The binder, a nanobody, covers a patch of strands and adjoining loops on a DUF1918 domain-containing protein from Nocardia, where hydrophobic side chains lie among charged, mostly acidic ones. All structures here are computed, and the binding outcomes are predictions drawn from them, not measurements.

Target: MPSRRSAKNSLSDSDIRQLAAAVDAGRSPTVWFTADAVGIEEGRSGKVVAVADPGEPDFLHVRPAGSGDTLAFSPTELTLTRPRRNPPRASR

Starting nanobody: QVQLVEYGGGSVQAGGYLRLSCVASGSTSSINLMGWYRQAPGKERELVASIYSSGSTYYADSVKGRFTISRDNAKNTVYLQMNSLKPEDTAVYYCAANSRGEERSIYWGQGTQVTVSS

A model of the two together, with the target as the first chain:
């Protein structure tokens, strides 16, 4: 296997531009963590609070759901694609 | 395990300056990003500035041109120079360190109060 597995629905350059525009307009758009996200459960949501210089590997600043913390992520760790309706441990 | 200790908070008049420092100790080799956050009473904690291990920086719009983040890698220390302070900068300032080891972690300092009077 390659040294890492790319998430097929991770953020594209167009997605990143959309997120940056939303943040510039004062919004905090929702993203979802992919299987490539390190230390965060796949499928967890988060709010984008800043988009830094894309020359940096971890330029997307996101507050994961249920956390007061803002952390930095790469585009491959994030997606605009909502996960399946019943994520792990969800019951309702 | 990472411990963060902030120094340099205090009270100043508007237009003044302060310099915060944050010393990291412990298992610091996996830290790829350090930064400063602040929390005013009744508000959520917000990112102020970040510095990557590469030396690249990020600033919130509200502090651009007034605040400068820097780091001394040999001392595992991050600084926040705060110039042209305004009453709206009043908050508890927290140092944070992002670790990307096998389990993503963030470490926080205890916070240091910054008060800017008009």
């Amino acid at each position: 296997m390659p040294s890492r597995r790319s998430a097929k629905n991770s953020l594209s350059d167009s997605d990143i531009r959309q997120l940056a525009a939303a943040v510039d307009a004062g919004r905090s758009p929702t993203v979802w963590f992919t299987a490539d996200a390190v230390g965060i459960e796949e499928g967890r949501s988060g709010k984008v609070v800043a988009v830094a210089d894309p020359g940096e590997p971890d330029f997307l600043h996101v507050r994961p759901a249920g956390s007061g913390d803002t952390l930095a992520f790469s585009p491959t760790e994030l997606t605009l694609t909502r996960p399946r309706r019943n994520p792990p441990r969800a019951s309702r | 395990q990472v411990q963060l200790v902030e120094y340099g908070g205090g009270s100043v008049q508007a237009g003044g300056y302060l310099r915060l420092s944050c010393v990291a100790s412990g298992s610091t080799s996996s830290i790829n990003l350090m930064g400063w956050y602040r929390q005013a009473p009744g508000k959520e904690r917000e990112l102020v500035a970040s510095i990557y291990s590469s030396g690249s920086t990020y600033y919130a719009d509200s502090v651009k041109g007034r605040f400068t983040i820097s780091r001394d890698n040999a001392k595992n220390t991050v600084y926040l120079q705060m110039n042209s302070l305004k009453p709206e900068d009043t908050a508890v300032y927290y140092c944070a360190a992002n670790s990307r080891g096998e389990e993503r972690s963030i470490y926080w300092g205890q916070g240091t109060q910054v008060t800017v009077s008009s």

Numbering runs sequentially along each chain, without an antibody scheme, and residues belong to the binder unless marked as the target's. Each mutant is made from the incumbent, the best design so far, and compared with it.

## R104F

R104F puts an aromatic ring in place of a CDR3 arginine, whose contacts are unknown because the starting nanobody has no reliable placement on the target. The predicted binding call is a loss. The mutant cannot be placed either, so no contacts explain the result, and the starting design stays.

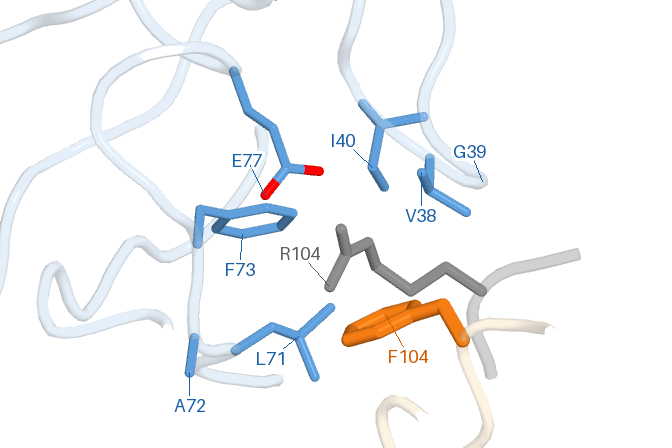
R104F near target V38, F73 and E77, with the old side chain gray, the new one orange and target residues blue. Here and below, any dashes link polar atoms that lie close in one sampled model; the discussion ignores those that don't recur across predictions.

## S56N/I106V

S56N brings an amide into CDR2 and I106V trims a CDR3 side chain; neither old residue has assignable contacts. On this prediction, the pair would make binding stronger, and it becomes the incumbent. The complex is now well defined: N56 hydrogen-bonds to and rests against target D53 and E56, while V106 meets target L71. Either the amide's fit to the acidic loop or the smaller hydrophobe could be responsible.

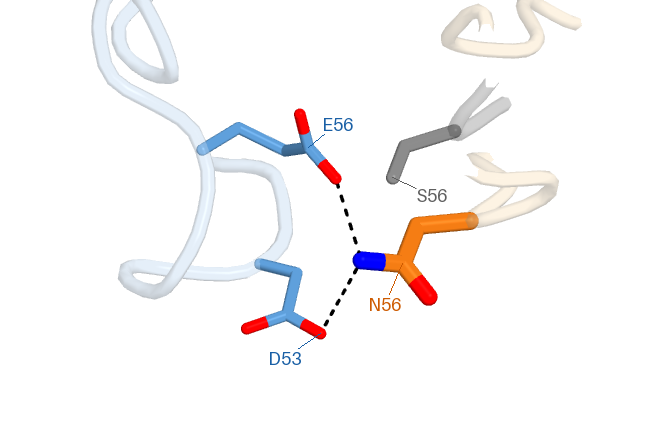
S56N beside target D53 and E56.

## Y52R/R104K

Y52R replaces a CDR2 tyrosine that lies against target A52, E56 and D58 and hydrogen-bonds to target H61 and the D58 backbone. R104K replaces an arginine that bonds to the backbone of target V38 and A72, contacts target F73 and pairs with target E77. Predicted binding is greatly diminished, and the incumbent stays. The mutant has no dependable placement, plausibly because two hydrogen-bond networks are disturbed at once.

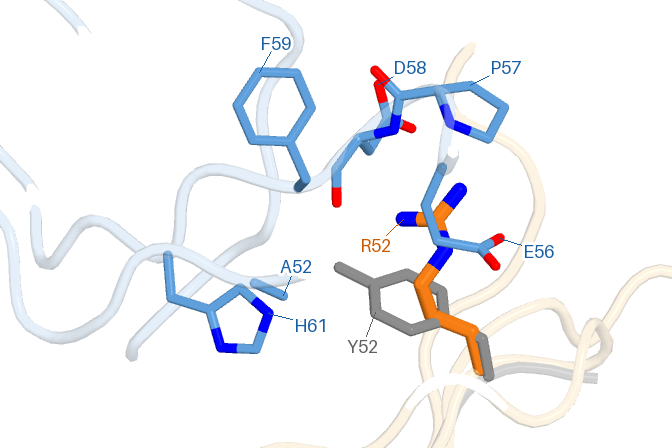
Y52R laid onto the earlier design's pose, with target A52, E56, D58 and H61.

## Y52H

Y52H changes only the tyrosine that bridges target D58 and H61. If tested, it should come out far behind the incumbent, so Y52 is kept. The modeled complex becomes uncertain. Histidine is aromatic and polar too, but probably too short to reach the partners of the tyrosine hydroxyl.

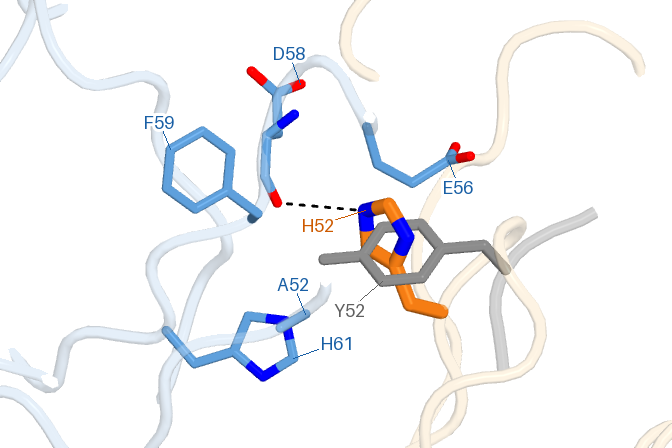
Y52H among target A52, E56, D58 and H61.

## N98V/V106L

In CDR3, N98V removes an amide bonded to the backbone of target A72, and V106L enlarges the residue against target L71. The computed binding call is a large loss, and neither is kept. With no trustworthy complex, the cause is open: a missing hydrogen bond, awkward branching at 98 and crowding at 106 are all possible.

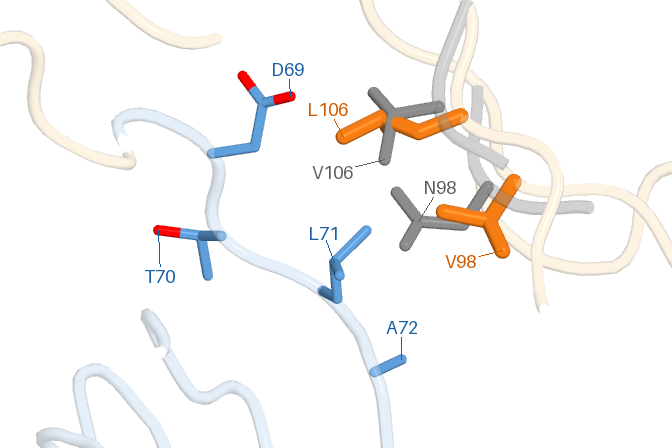
N98V/V106L laid onto the earlier design's pose, along target D69 to A72.

## Y58V

Y58V shrinks a CDR2 tyrosine that leans on target A50. On this prediction, it would make binding stronger, and it is carried forward. V58 sits against target A52 and H61, although N56 gives up its hydrogen bond to target D53. A compact hydrophobe seems to fit this part of the strands better than a long ring.

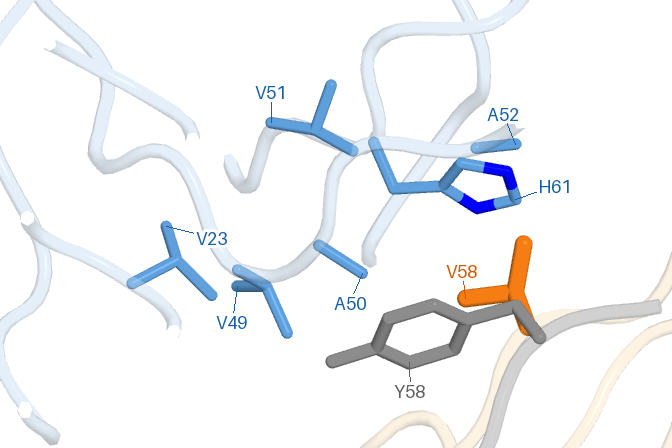
Y58V facing target A50, A52 and H61.

## N98L

N98L replaces the CDR3 asparagine, which by now only grazes target A72. In this mutant, predicted binding is greatly enhanced, making it the incumbent. L98 packs against target L71. The likely benefit is that an underused polar group, costly to bury, gives way to a side chain with the shape and reach to cover the target's leucine.

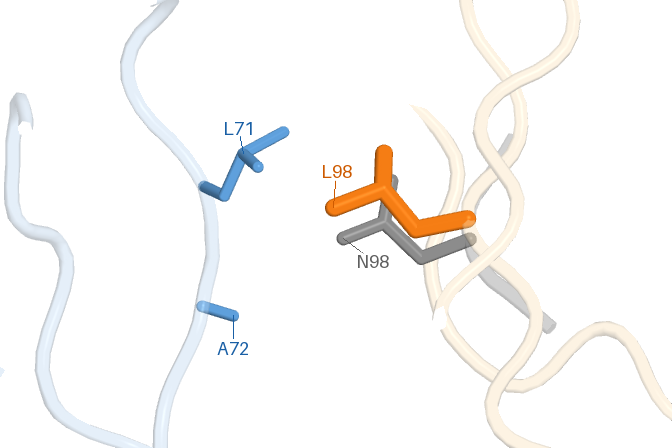
N98L next to target L71 and A72.

## S50N

S50N lengthens a CDR2 serine that hardly reaches target H61. If tested, it should come out about level with the incumbent, which stays. N50 contacts and hydrogen-bonds to target H61, and V58 picks up target A50, but V106 loses its packing with target L71. These changes may roughly cancel.

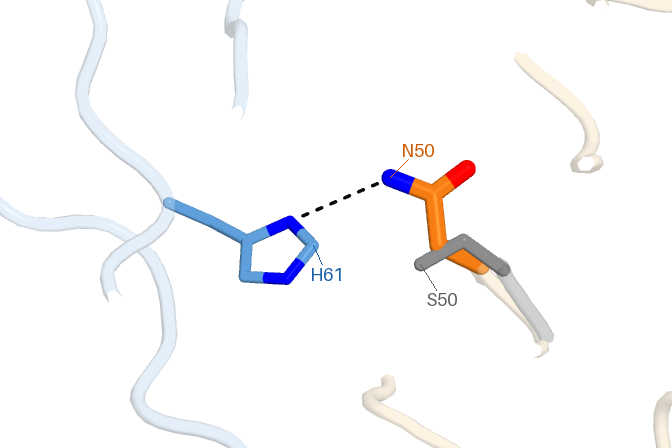
S50N beside target H61.

## S50N/S53R/R100K/E103R

This mutant combines S50N and S53R in CDR2 with R100K and E103R in CDR3. S50 and E103 just brush target H61 and V38, respectively; S53 has no lasting contact; R100 lies on target D58 and forms salt bridges with target D58 and E77. The predicted binding call is a gain, and all four are carried forward.

K100 keeps both salt bridges and adds packing with target V38 and E77. N50 bonds to target H61, with the same shifts at V58 and V106 as before, while R53 and R103 add no contacts. A snugger lysine or more positive charge near an acidic surface could help, but no single mutation can be credited.

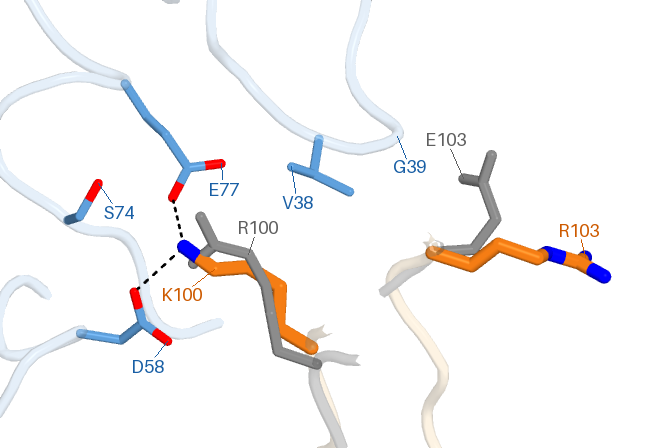
R100K and E103R with target V38, D58 and E77.

## V106M

V106M lengthens a CDR3 valine that now only skims target L71. On this prediction, it would make binding much weaker, so valine stays. M106 does pack against target L71, but three framework contacts disappear: the R45 backbone hydrogen bond to target R63, L47 on target T70, and W108 on target D69. The longer side chain may gain its own contact by levering the framework away.

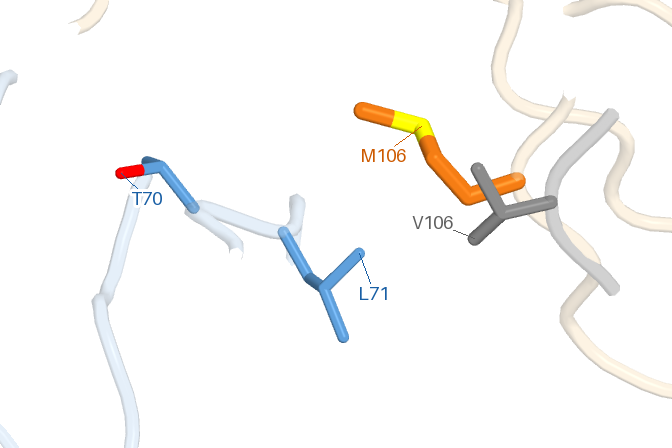
V106M near target T70 and L71.

## N56S/V58Y/L98Y/K100R

N56S, V58Y and K100R restore starting residues, and L98Y introduces a ring. In the incumbent, N56 engages target D53 and E56; V58 covers target A50, A52 and H61; L98 meets target L71; and K100 holds target V38, D58 and E77. Predicted binding is sharply diminished, and the mutant is dropped. It has no reliable placement. Bulk at 58 and 98 is a possible cause, though the four effects cannot be separated.

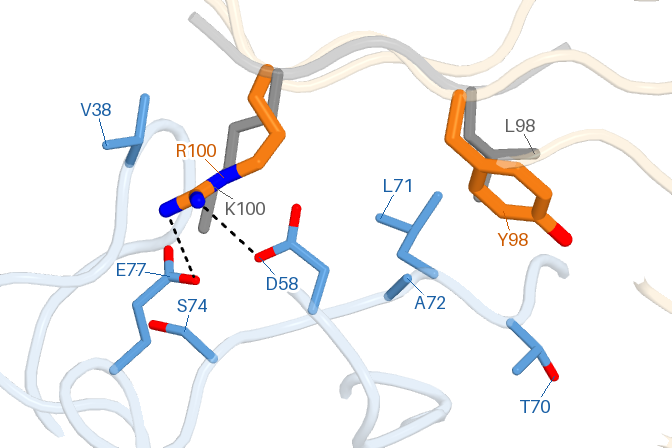
K100R and L98Y with target V38, D58, L71 and E77.

## R104K

R104K, this time alone, swaps the arginine that bonds to the backbone of target V38 and A72 and pairs with target E77. If tested, it should finish far behind the incumbent, so R104 remains. K104 keeps most contacts and adds a salt bridge to target D58, but loses the hydrogen bond to target V38. K100 also stops packing against target V38 and E77. Charge alone appears insufficient: arginine's broad guanidinium can donate hydrogen bonds across a span that lysine's single amine covers less easily.

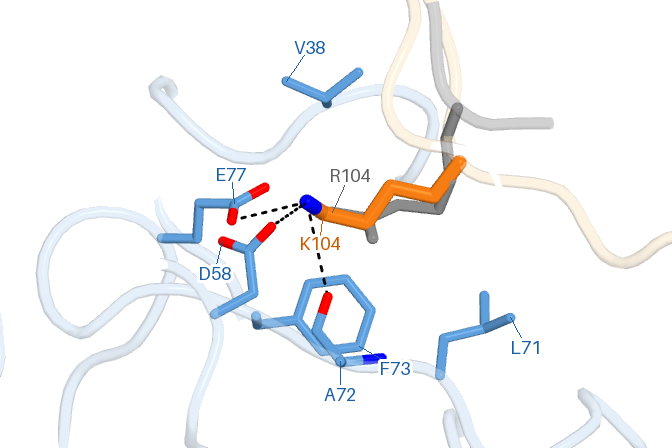
R104K among target V38, D58, A72, F73 and E77.

## S54A

S54A removes a CDR2 hydroxyl that hydrogen-bonds to target E56. The predicted binding call is essentially no change, and the incumbent keeps its serine. A54 makes only glancing contact with target E56. The bond seems to be worth little, perhaps because water or N56 can satisfy that carboxylate.

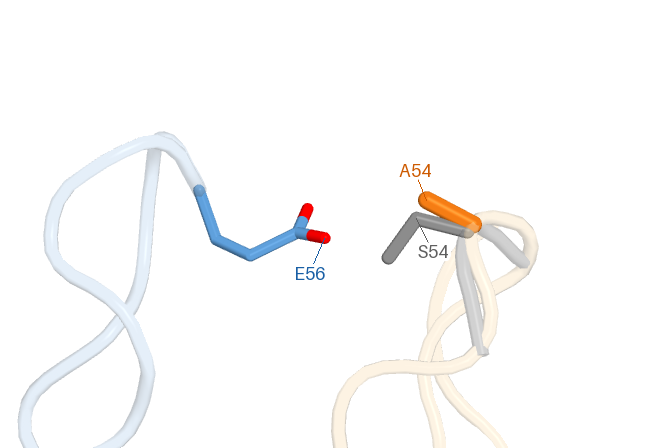
S54A beside target E56.

## N50S/N56S/L98Y/K100R

N50S and N56S shorten the amides bonded to target H61 and E56. L98Y enlarges the residue on target L71, and K100R replaces the lysine between target D58 and E77. On this prediction, the set would make binding much weaker, and it is not kept.

Both serines lose the hydrogen bonds, and R100 retains only the salt bridge to target D58. Y98 still meets target L71 and bonds to the target T70 backbone, but L47 leaves target T70 and V58 leaves target A50. One new bond probably cannot offset such widespread loosening.

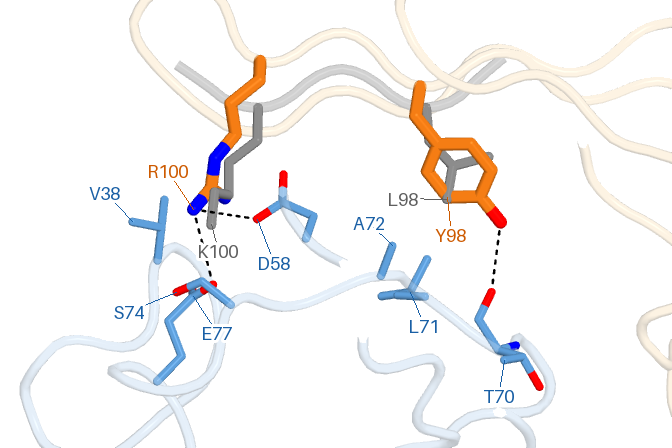
K100R and L98Y with target D58, T70, L71 and E77.

## L33D/Y52F/V58T/L98M

L33D puts a charge on the CDR1 residue lying against target H61, and Y52F removes the hydroxyl between target D58 and H61. V58T adds polarity over target A50, A52 and H61, while L98M alters the partner of target L71. Computed binding is greatly diminished, and the incumbent stands. No clear complex emerges. Three of the mutations surround target H61, so disruption there is a reasonable guess.

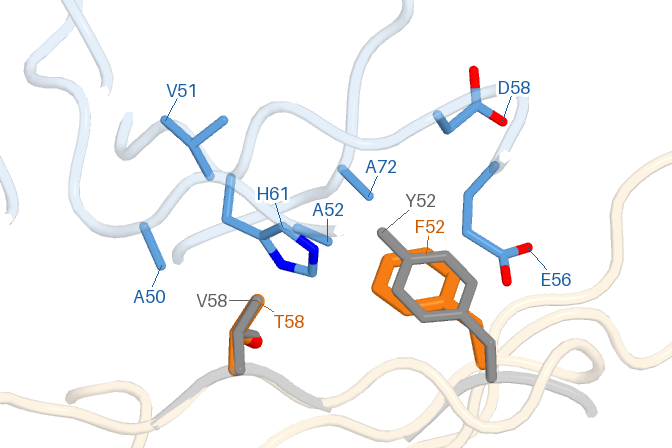
Y52F and V58T laid onto the earlier design's pose, with target A50, A52, D58 and H61.

## Y52W/S54T/V58G/R103Y

Y52W enlarges the ring bonded to target D58 and H61, and S54T branches the serine at target E56. V58G strips the side chain covering target A50, A52 and H61, and R103Y changes a residue that grazes target V38. If tested, this mutant should fall far behind the incumbent, and it is set aside. Its placement is uncertain; an oversized ring at 52 and a gap at 58 are plausible causes.

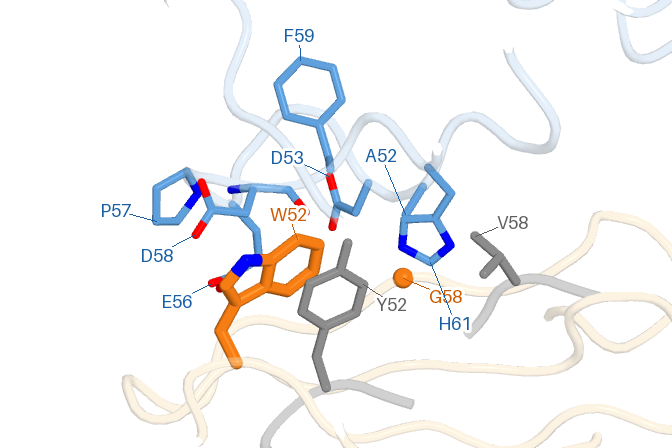
Y52W and V58G near target A52, E56, D58 and H61.

## Y52F/V58Y/K100R/S105P

Y52F and V58Y change two CDR2 residues that touch target A52 and H61. K100R changes the partner of target D58 and E77, and S105P replaces a CDR3 serine with no persistent contact. The predicted binding call is a large loss, leaving the incumbent in place. No dependable contacts are available to explain it, though the missing hydroxyl at 52 or proline's restriction of the loop could contribute.

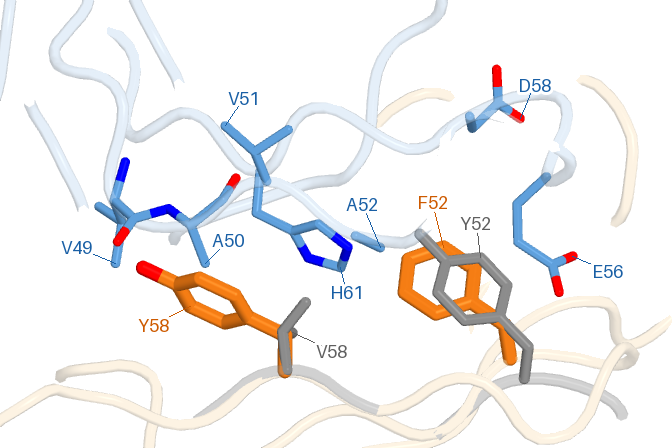
Y52F and V58Y laid onto the earlier design's pose, with target A50, A52, D58 and H61.

## N50S/N56S/V58Y/K100R

These four mutations restore starting residues in place of N50 at target H61, N56 at target D53 and E56, V58 over target A50, A52 and H61, and K100 at target V38, D58 and E77. On this prediction, they would make binding much weaker, and none is kept.

S50 and R100 scarcely reach the target, S56 holds only target E56, and Y58 only target A50. L98 slides from target L71 to A72, V106 regains target L71, and R45 loses its bond to target R63. The loss of both salt bridges at 100 probably adds to the cost of a looser CDR2.

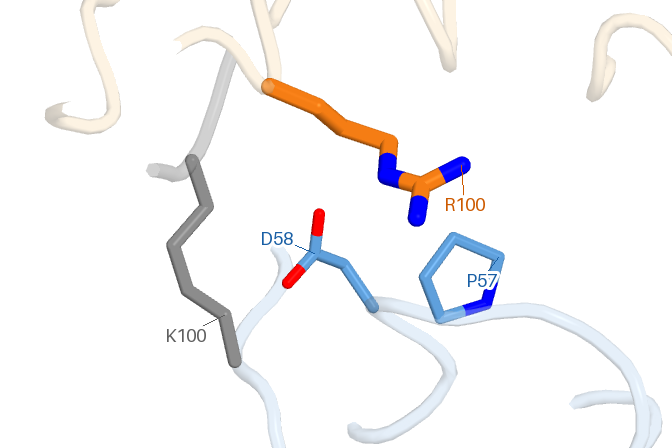
K100R near target P57 and D58, with the old binder laid onto the new pose.

## Y59T

Y59T shrinks a CDR2 tyrosine that makes no sustained contact with the target. Predicted binding is roughly preserved, and the incumbent is retained. T59 also stays clear of the target, which likely explains the tolerance.

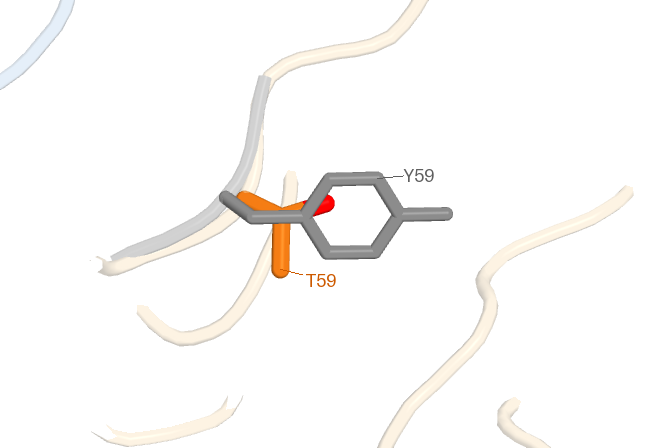
Y59T, with no target residue close enough to draw.

## The resulting design

The best design overall is the S50N/S53R/R100K/E103R mutant, which also inherits S56N, I106V, Y58V and N98L. It is predicted to bind far better than the starting nanobody, through a confidently modeled interface.

Final nanobody: QVQLVEYGGGSVQAGGYLRLSCVASGSTSSINLMGWYRQAPGKERELVANIYRSGNTVYADSVKGRFTISRDNAKNTVYLQMNSLKPEDTAVYYCAALSKGERRSVYWGQGTQVTVSS

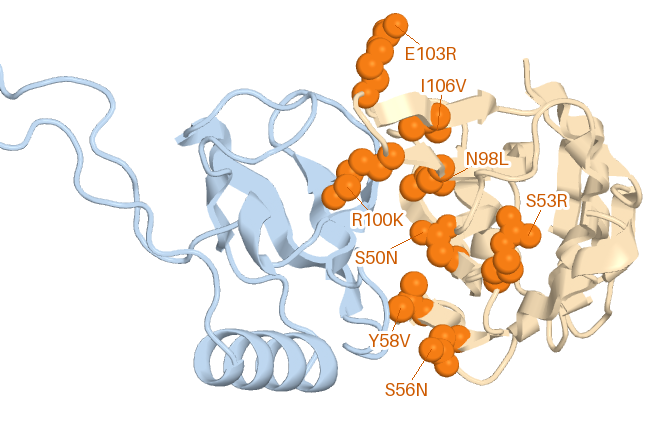
The whole final complex, with the target pale blue, the binder pale orange and side chains that differ from the start as orange spheres.

## What this target wants

In CDR3, the predictions favor leucine at 98 against target L71 and arginine at 104, bonding to the target backbone and pairing with target E77. Lysine at 100, between target D58 and E77, is also favored, though it is only ever changed alongside other positions.

In CDR2, they favor tyrosine at 52 to bridge target D58 and H61, and compact valine at 58. Asparagine at 56 appears to suit the acidic loop, but its effect is never isolated. S50N, S54A and Y59T each matter little alone.

L33 on target H61 completes the modeled interface, together with framework residues Y37, E44, R45, L47 and W108 along target R63, D69 and T70. The predictions argue against lengthening 106, which may dislodge that framework, and against treating similar residues as interchangeable, particularly histidine for Y52 or lysine for R104.